The target was the bacterial transcriptional repressor SdpR.

Target sequence: MTLKQRTAVFKALGHPARLRIVEALDGGERCVQDLVQIAGLGWSTVSRHLSVLKQAGVLDDEKRGQQVFYRVKLPCLSELTRCLDRPSSRRSSCGTEGCSTGRRRD

Starting minibinder sequence: SLREKFAYLAERIENPRHRAAFRRGADDIIRDAERDGEPLEEEQAVKLVVRGLYYEGGEAAKEEADRVRRAYFQ

A model of the two together, with the target as the first chain:
Amino acid sequence: MTLKQRTAVFKALGHPARLRIVEALDGGERCVQDLVQIAGLGWSTVSRHLSVLKQAGVLDDEKRGQQVFYRVKLPCLSELTRCLDRPSSRRSSCGTEGCSTGRRRD
Amino acid sequence: SLREKFAYLAERIENPRHRAAFRRGADDIIRDAERDGEPLEEEQAVKLVVRGLYYEGGEAAKEEADRVRRAYFQ
Repeated sequence: MTLKQRTAVFKALGHPARLRIVEALDGGERCVQDLVQIAGLGWSTVSRHLSVLKQAGVLDDEKRGQQVFYRVKLPCLSELTRCLDRPSSRRSSCGTEGCSTGRRRD
Repeated sequence: SLREKFAYLAERIENPRHRAAFRRGADDIIRDAERDGEPLEEEQAVKLVVRGLYYEGGEAAKEEADRVRRAYFQ
């Protein structure tokens, strides 16, 4: 992933509605109808935000019949938002237990 | 302009409720993109608003969304 690609990810995440969408997908895939209800916005607005997130590589989508499902393509994003909620624990626990292992048994 | 394009496409929608919904969707994404300082290309904007009409308006709106899509993308 290039620096431009990394920057695009952070720019896409730098919006309240897009963060809400990404957080709603933490538990798994959701269809567009669910995301519209969760975001509390119009279909066109949510569709624009989903398009921005997909083009940045944050989300992926899949058509299943007449519905389109979205999922997070970057699996560590939920941990990033969790770290923002717990700044006092950010340095000691997120990097060692939740993000694979900083468990050094040397 | 993009607003003028949406005004033209809205005239292809015969049902007044669907036409109002199309205009609201167009106004919303233009306003929101301007507020956010994010680029909004004409083709992408039309696709997004037609998609919104297609999914929000029931079966009859799907025919109107398809007509608008054909009118723009011929």

All structures and effects described here were predicted computationally, and none was measured by experiment.

The first mutant combined I29L and A33I in the binder's second helix, where I29 rested against target S44 and A33 grazed target R48. The thing to know about this pair is that it left the predicted interaction about the same. L29 reached target R48 as well as S44, I33 remained marginal, and binder D32 traded its hydrogen bond to target T45 for polar contacts with R48 and H49. The starting design remained the baseline.

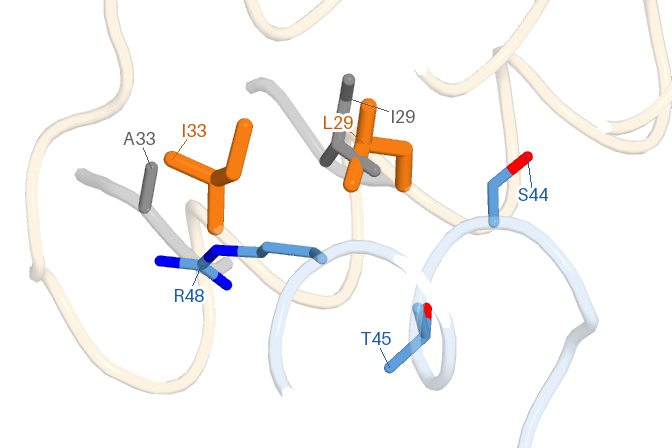
I29L and A33I beside target S44, T45 and R48, with old side chains in gray, new ones in orange and target residues in blue. These views use one predicted model apiece and draw its polar contacts as dashes; the discussion ignores those that don't recur across predictions.

Next came D28E, R51M and Y55F. Binder D28 lay at the edge of target T45, while in the third helix R51 brushed target V32, S47 and Y70, and Y55 leaned on target W43. Binding was modelled for the trio, which hurt it badly. No reliable docking emerged, so there were no new contacts to inspect, and the damage could not be assigned to any one substitution.

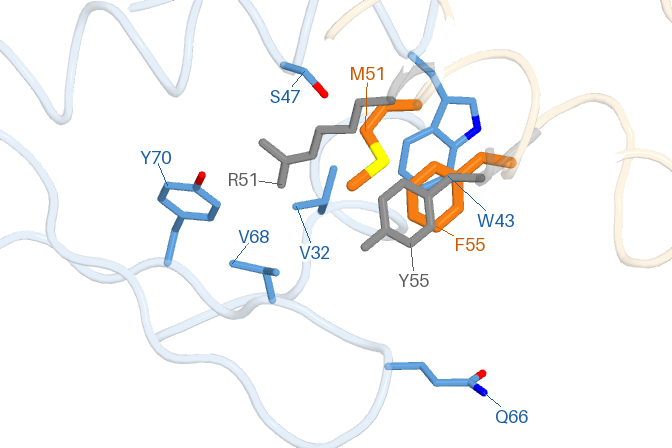
Y55F and R51M with target V32, W43, S47, Q66, V68 and Y70.

E38L and L48R changed two neighbours of target R48. Binder E38, in a loop, formed salt bridges to target R18 and R48, and binder L48 lay against target S47 and R48. Think of the pair as a large downgrade to predicted binding. The binder could no longer be placed with confidence, plausibly because it had lost an acid and gained a positive charge beside the target's arginines.

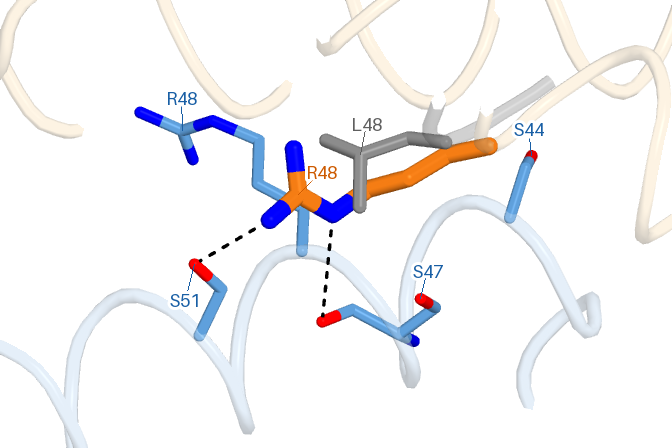
L48R among target S44, S47, R48 and S51.

D28M replaced only the aspartate that skimmed target T45. This substitution greatly weakened the predicted interaction and left the binding mode uncertain. So light a contact hardly explained the loss, although a carboxylate may have suited the polar start of that target helix in a way methionine could not.

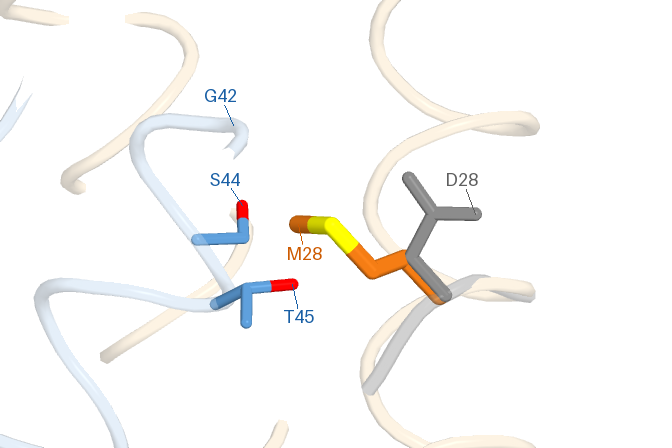
D28M laid onto the baseline pose, near target G42, S44 and T45.

A33D put an acid in place of the alanine just within reach of target R48. When binding was computed, the change hurt it severely, and no dependable complex formed. One might have expected a salt bridge, but aspartate is a poor helix former and would have sat close to binder D32 and D36, so it may have unsettled the binder itself.

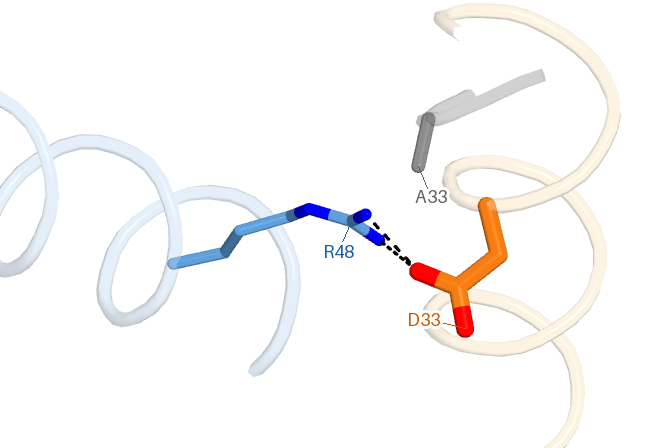
A33D next to target R48.

Q44K and E56M altered opposite ends of the third helix, where Q44 lightly touched target Q55 and E56 lay against target W43. This was a neutral pair for predicted binding. K44 made only glancing contact with target S51 and Q55, and M56 held no lasting contact, suggesting that the packing from binder position 56 was dispensable.

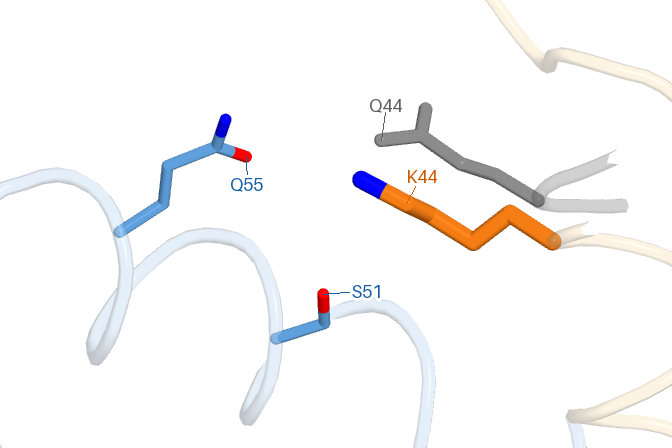
Q44K near target S51 and Q55.

R51Y introduced a ring where the binder's arginine had brushed target V32, S47 and Y70. The thing to know here is that the predicted interaction became far weaker. Without a trustworthy pose the cause stayed uncertain, but a rigid aromatic group may have fitted poorly where a flexible, charged chain had been.

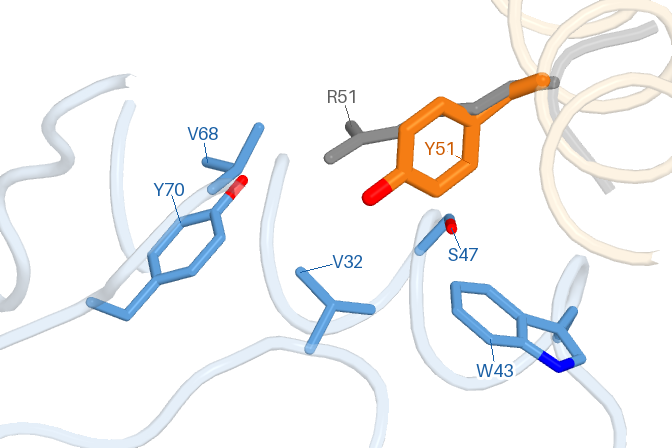
R51Y laid onto the baseline pose, with target V32, W43, S47, V68 and Y70.

R51K exchanged the same loosely engaged arginine for lysine. Binding was modelled for this mutant, which neither helped nor hurt it. K51 only grazed target W43, so its advantage over tyrosine probably lay in flexibility or charge more than in any particular contact. The baseline was still the starting design.

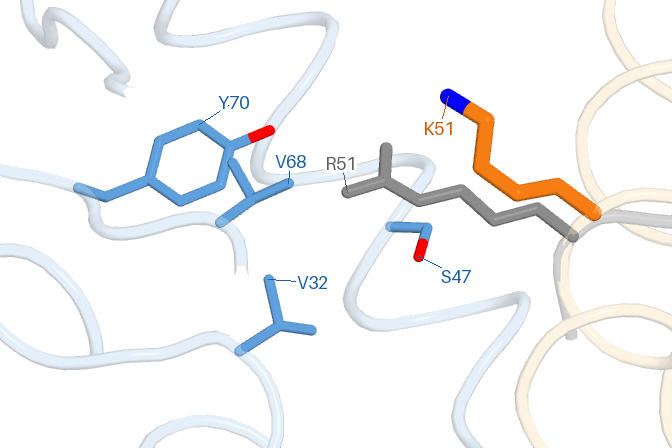
R51K with target V32, S47, V68 and Y70.

I29L was then tried alone, on the isoleucine that rested against target S44. Think of it as an upgrade to predicted binding, and the new baseline. L29 spanned target S44 and R48, and binder D32 settled against target T45. Leucine branches farther from the backbone and suits a helix better, either of which could have helped. By comparison, A33I had apparently cancelled this benefit in the first mutant.

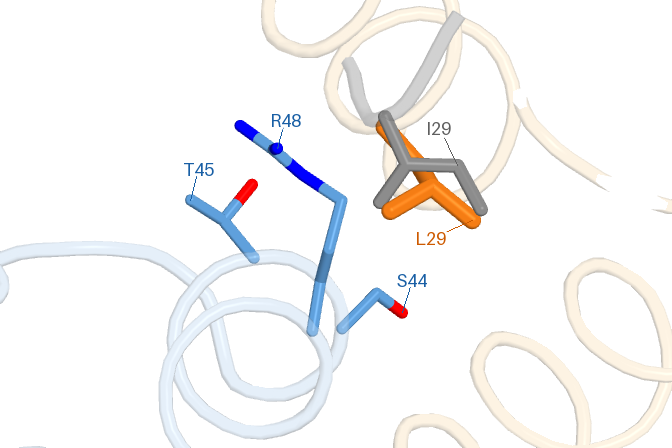
I29L beside target S44, T45 and R48.

L48D and G52A followed in the third helix, where L48 lay against target S47 and R48, and G52 scarcely reached target W43. Together they strengthened the predicted interaction, and both were carried forward. D48 kept the packing and added a backbone hydrogen bond with target S47 and another bond to S51, while A52 fitted against target W43 and S44. Binder Q44 and R51 gained hydrogen bonds to target Q55 and S51 respectively, and binder Y55 reached target V32. An acid plausibly suited this patch of serines and arginine, and the methyl probably filled a small gap, but their contributions were not separated.

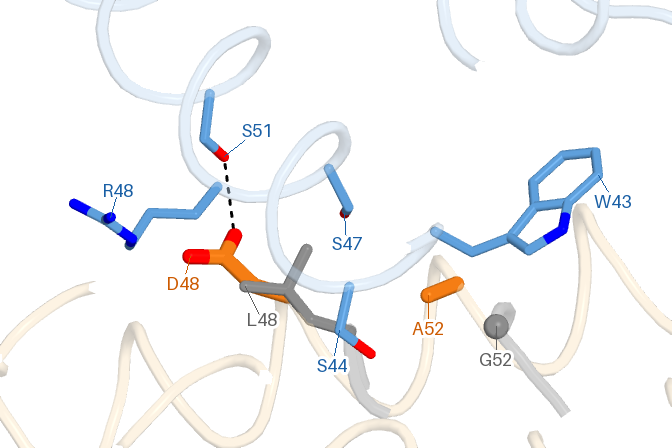
L48D and G52A facing target W43, S44, S47, R48 and S51.

Another mutant carried G25N, D48L and R51L. Binder G25 made a backbone hydrogen bond to target S44, D48 bonded to target S47 and S51, and R51 also bonded to that S51. Binding was computed for the combination, which hurt it greatly and gave no convincing pose. Stripping out both side chains that held target S51 was a plausible cause, though the asparagine could also have contributed.

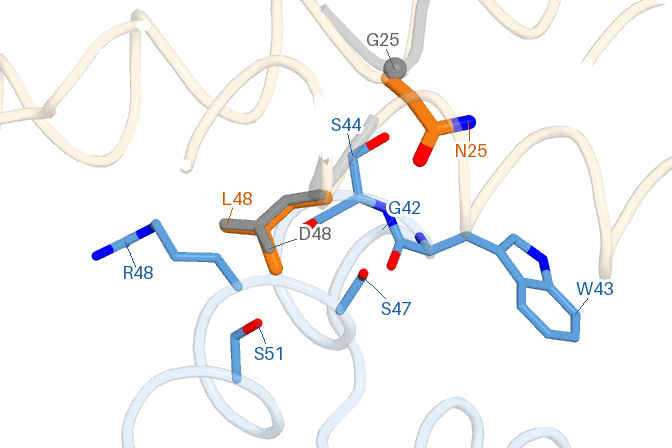
D48L and G25N laid onto the baseline pose, with target G42, W43, S44, S47, R48 and S51.

R51Q changed just the arginine that hydrogen bonded to target S51. It amounted to a downgrade in predicted binding. Q51 bonded to target S47 instead, and binder D48 swapped its backbone bond to that serine for a side-chain one. Binder Q44 lost its bond to target Q55, and Y55 came off target V32, which suggested a small, unfavorable shift along the third helix.

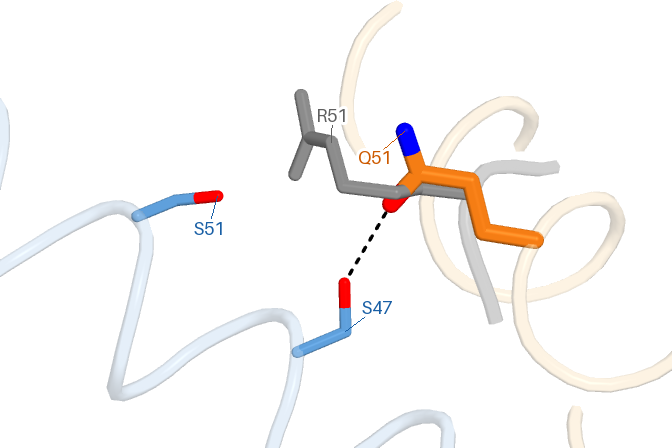
R51Q beside target S47 and S51.

D32N removed the charge from an aspartate that both touched and hydrogen bonded to target T45. The thing to know about D32N is that it left the predicted interaction essentially alone. N32 kept the packing without the bond, while binder D28 took up a bond to target T45 and R51 gained one to target S47. These seemed to compensate, and the baseline stood.

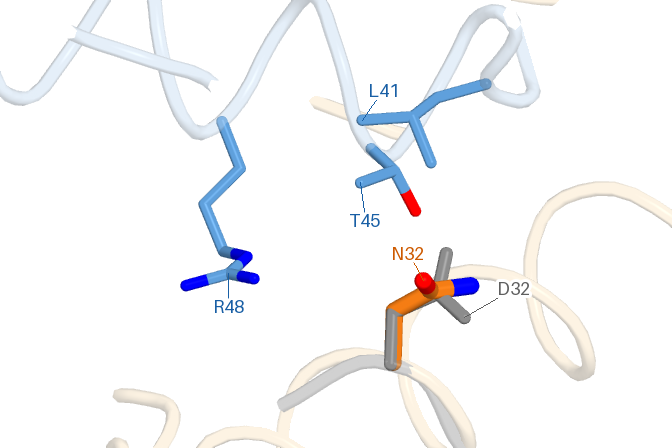
D32N with target L41, T45 and R48.

K62Y lay in the fourth helix, where the lysine had no persistent contact with the target. Binding was modelled for this substitution, which helped it greatly, and the mutant became the baseline. Y62 made no steady contact either. However, binder Y54 now lay against target K63 and V68, while binder D48 and R51 lost their hydrogen bonds to target S51. The effect was presumably indirect, perhaps through the packing of the binder's own helices, but the contacts did not reveal how.

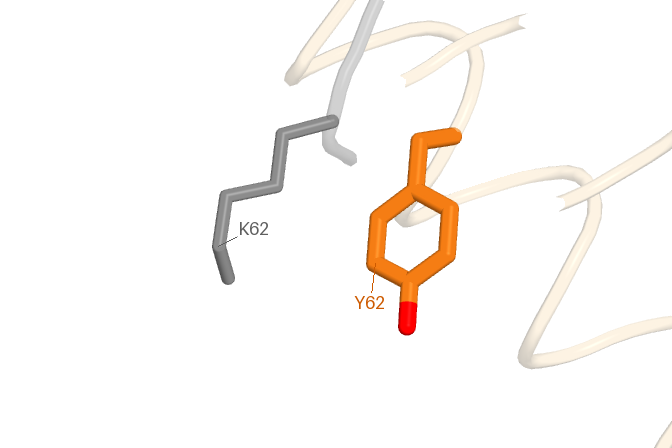
K62Y, with no target residue close enough to be drawn.

D48N and Y55F were tested together. Binder D48 sat against target S47 and R48, and Y55 by now nestled among target V32, W43, S47 and V68, with a hydrogen bond to Y70. Think of this pair as a downgrade to expected binding. F55 kept the packing but could not bond to target Y70. N48 kept its contacts and bonded to target S51, as binder Q44 lost its own bond there. New salt bridges from binder D36 to target R48 and binder R51 to target D61 did not make up the difference. The missing hydroxyl, the missing charge, or both could have been responsible.

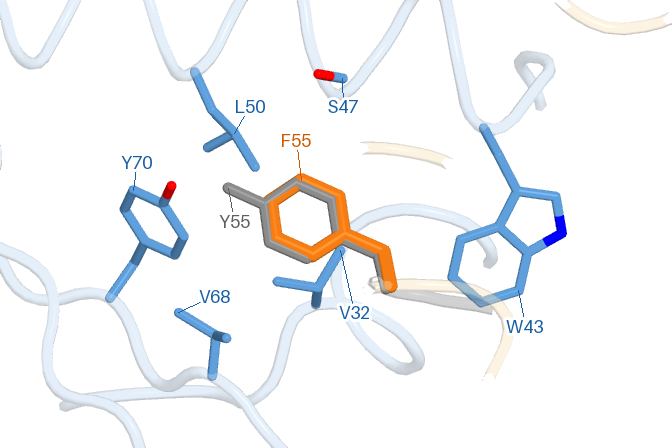
Y55F among target V32, W43, S47, L50, V68 and Y70.

E38P, L40A and E59K came next. In the binder's loop, E38 paired with target R18 and R48, and L40 leaned on that R48, whereas E59 in the fourth helix had no stable partner on the target. The three greatly weakened the predicted interaction. None of the new residues held a contact, and binder L29 also lost target R48. Dismantling the loop's hold on the arginines was the likeliest reason, in keeping with the earlier mutant containing E38L.

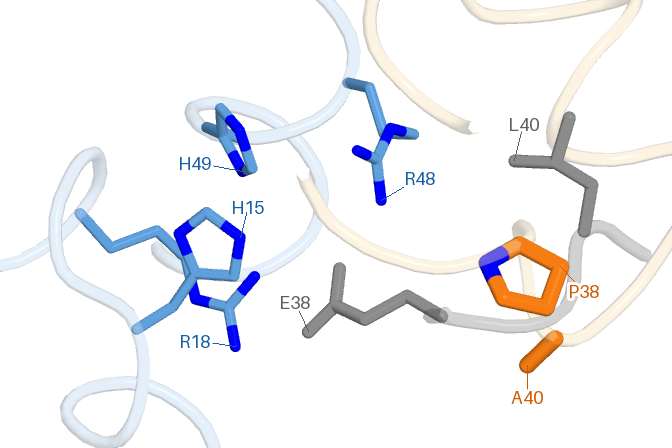
E38P and L40A near target H15, R18, R48 and H49.

A52Q and Y55H replaced the alanine tucked against target W43 and S44 and the tyrosine that reached across target V32, W43, S47 and V68 to bond with Y70. In the computed complex, they hurt binding badly. Q52 kept its packing and added a hydrogen bond to target S44, but H55 retained only W43, and binder Q44 lost its bonds to target S51 and Q55. Histidine was probably too small and polar for the tyrosine's site, and glutamine's bulk may also have displaced the helix.

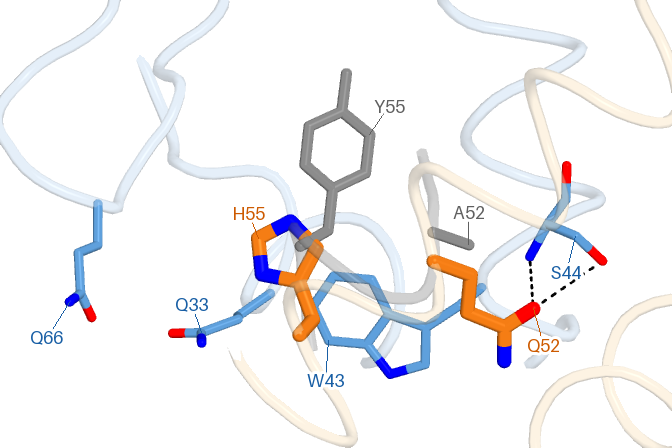
Y55H and A52Q, with the old binder laid onto the new pose, near target Q33, W43, S44 and Q66.

D28E, D32N and R51Q were then combined. Binder D28 grazed target T45, D32 hydrogen bonded to it, and R51 now only brushed target S47 and S51. Think of the trio as an upgrade to predicted binding, with all three entering the baseline. E28 lay against target G42 and bonded to the backbone of S44 and T45 as well as the T45 side chain. N32 still touched target T45, Q51 skimmed target S47, binder D48 regained its bond to target S51, and Y55 added packing against target Y70.

The longer glutamate appeared to cap the start of the target helix, although no mutant isolated it. That reading would place the earlier loss with D28E on its companions, R51M and Y55F, or on the different baseline. R51Q may have cost less this time because the arginine had already lost its hydrogen bond.

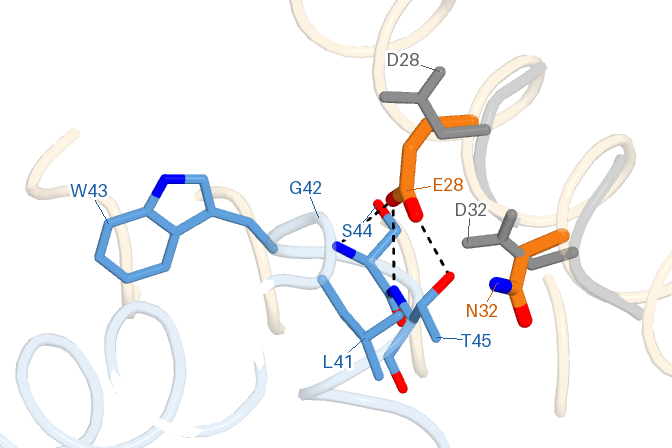
D28E and D32N beside target L41, G42, W43, S44 and T45.

G25L added a side chain to the glycine whose backbone bonded to target S44. The thing to know about G25L is that it left the predicted interaction much as it was. L25 preserved the bond and rested on target S44, and binder E28 and L29 gained hydrogen bonds to the same serine. The contacts did not explain why this brought no benefit, and the glycine was retained.

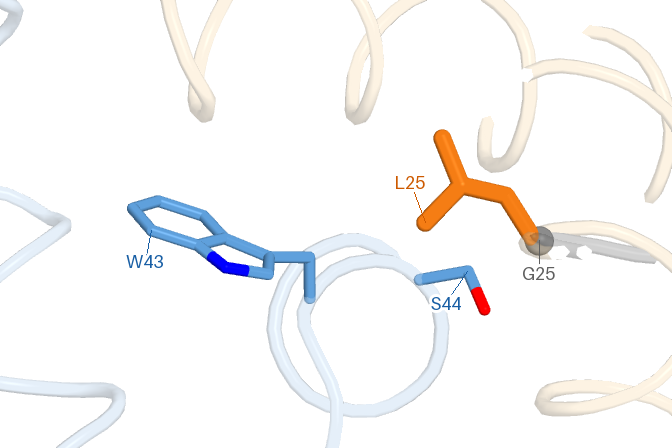
G25L next to target W43 and S44.

The best design overall therefore carried D28E, I29L, D32N, L48D, R51Q, G52A and K62Y. Its interface was modelled with confidence, and it was predicted to bind far better than the starting design.

Final sequence: SLREKFAYLAERIENPRHRAAFRRGADELIRNAERDGEPLEEEQAVKDVVQALYYEGGEAAYEEADRVRRAYFQ

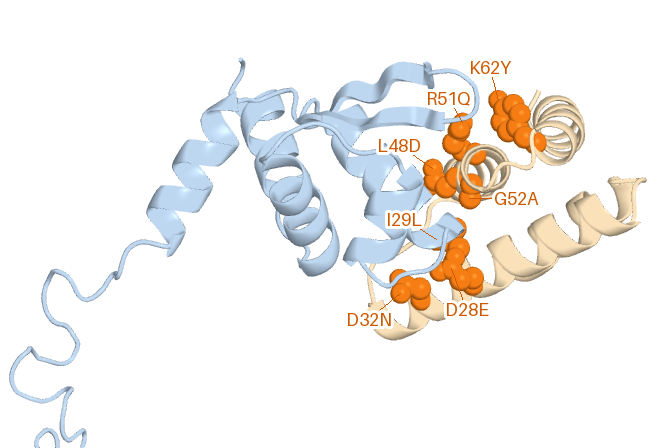
The whole final complex, with the target in pale blue, the binder in pale orange and side chains that differ from the start as orange spheres.

Taken together, the predictions favored a binder that met the target helix running through W43, S44, S47 and R48 with well-placed acids and close packing. On the binder's second helix, that meant glutamate at 28 to reach the backbone of target S44 and T45, leucine at 29 across target S44 and R48, and either aspartate or asparagine at 32, with D36 bonding to target H15. In the loop, they favored keeping E38 paired with target R18 and R48, and L40 alongside. On the third helix, they favored aspartate at 48 by target S47 and S51, together with alanine at 52 against target W43. Tyrosine at 55 supplied a ring for target V32, W43 and V68 and a hydroxyl for Y70. Tyrosine at 62 helped from outside the interface, accompanied by binder Y54 packing against target K63 and V68.

The predictions argued against methionine at binder position 28, aspartate or added bulk at 33, and tyrosine at 51, where lysine was tolerated and glutamine depended on context. With less certainty, since these substitutions came in groups, they also disfavored removing the acid at 38, placing a positive charge at 48, enlarging the alanine at 52, or giving up the tyrosine at 55.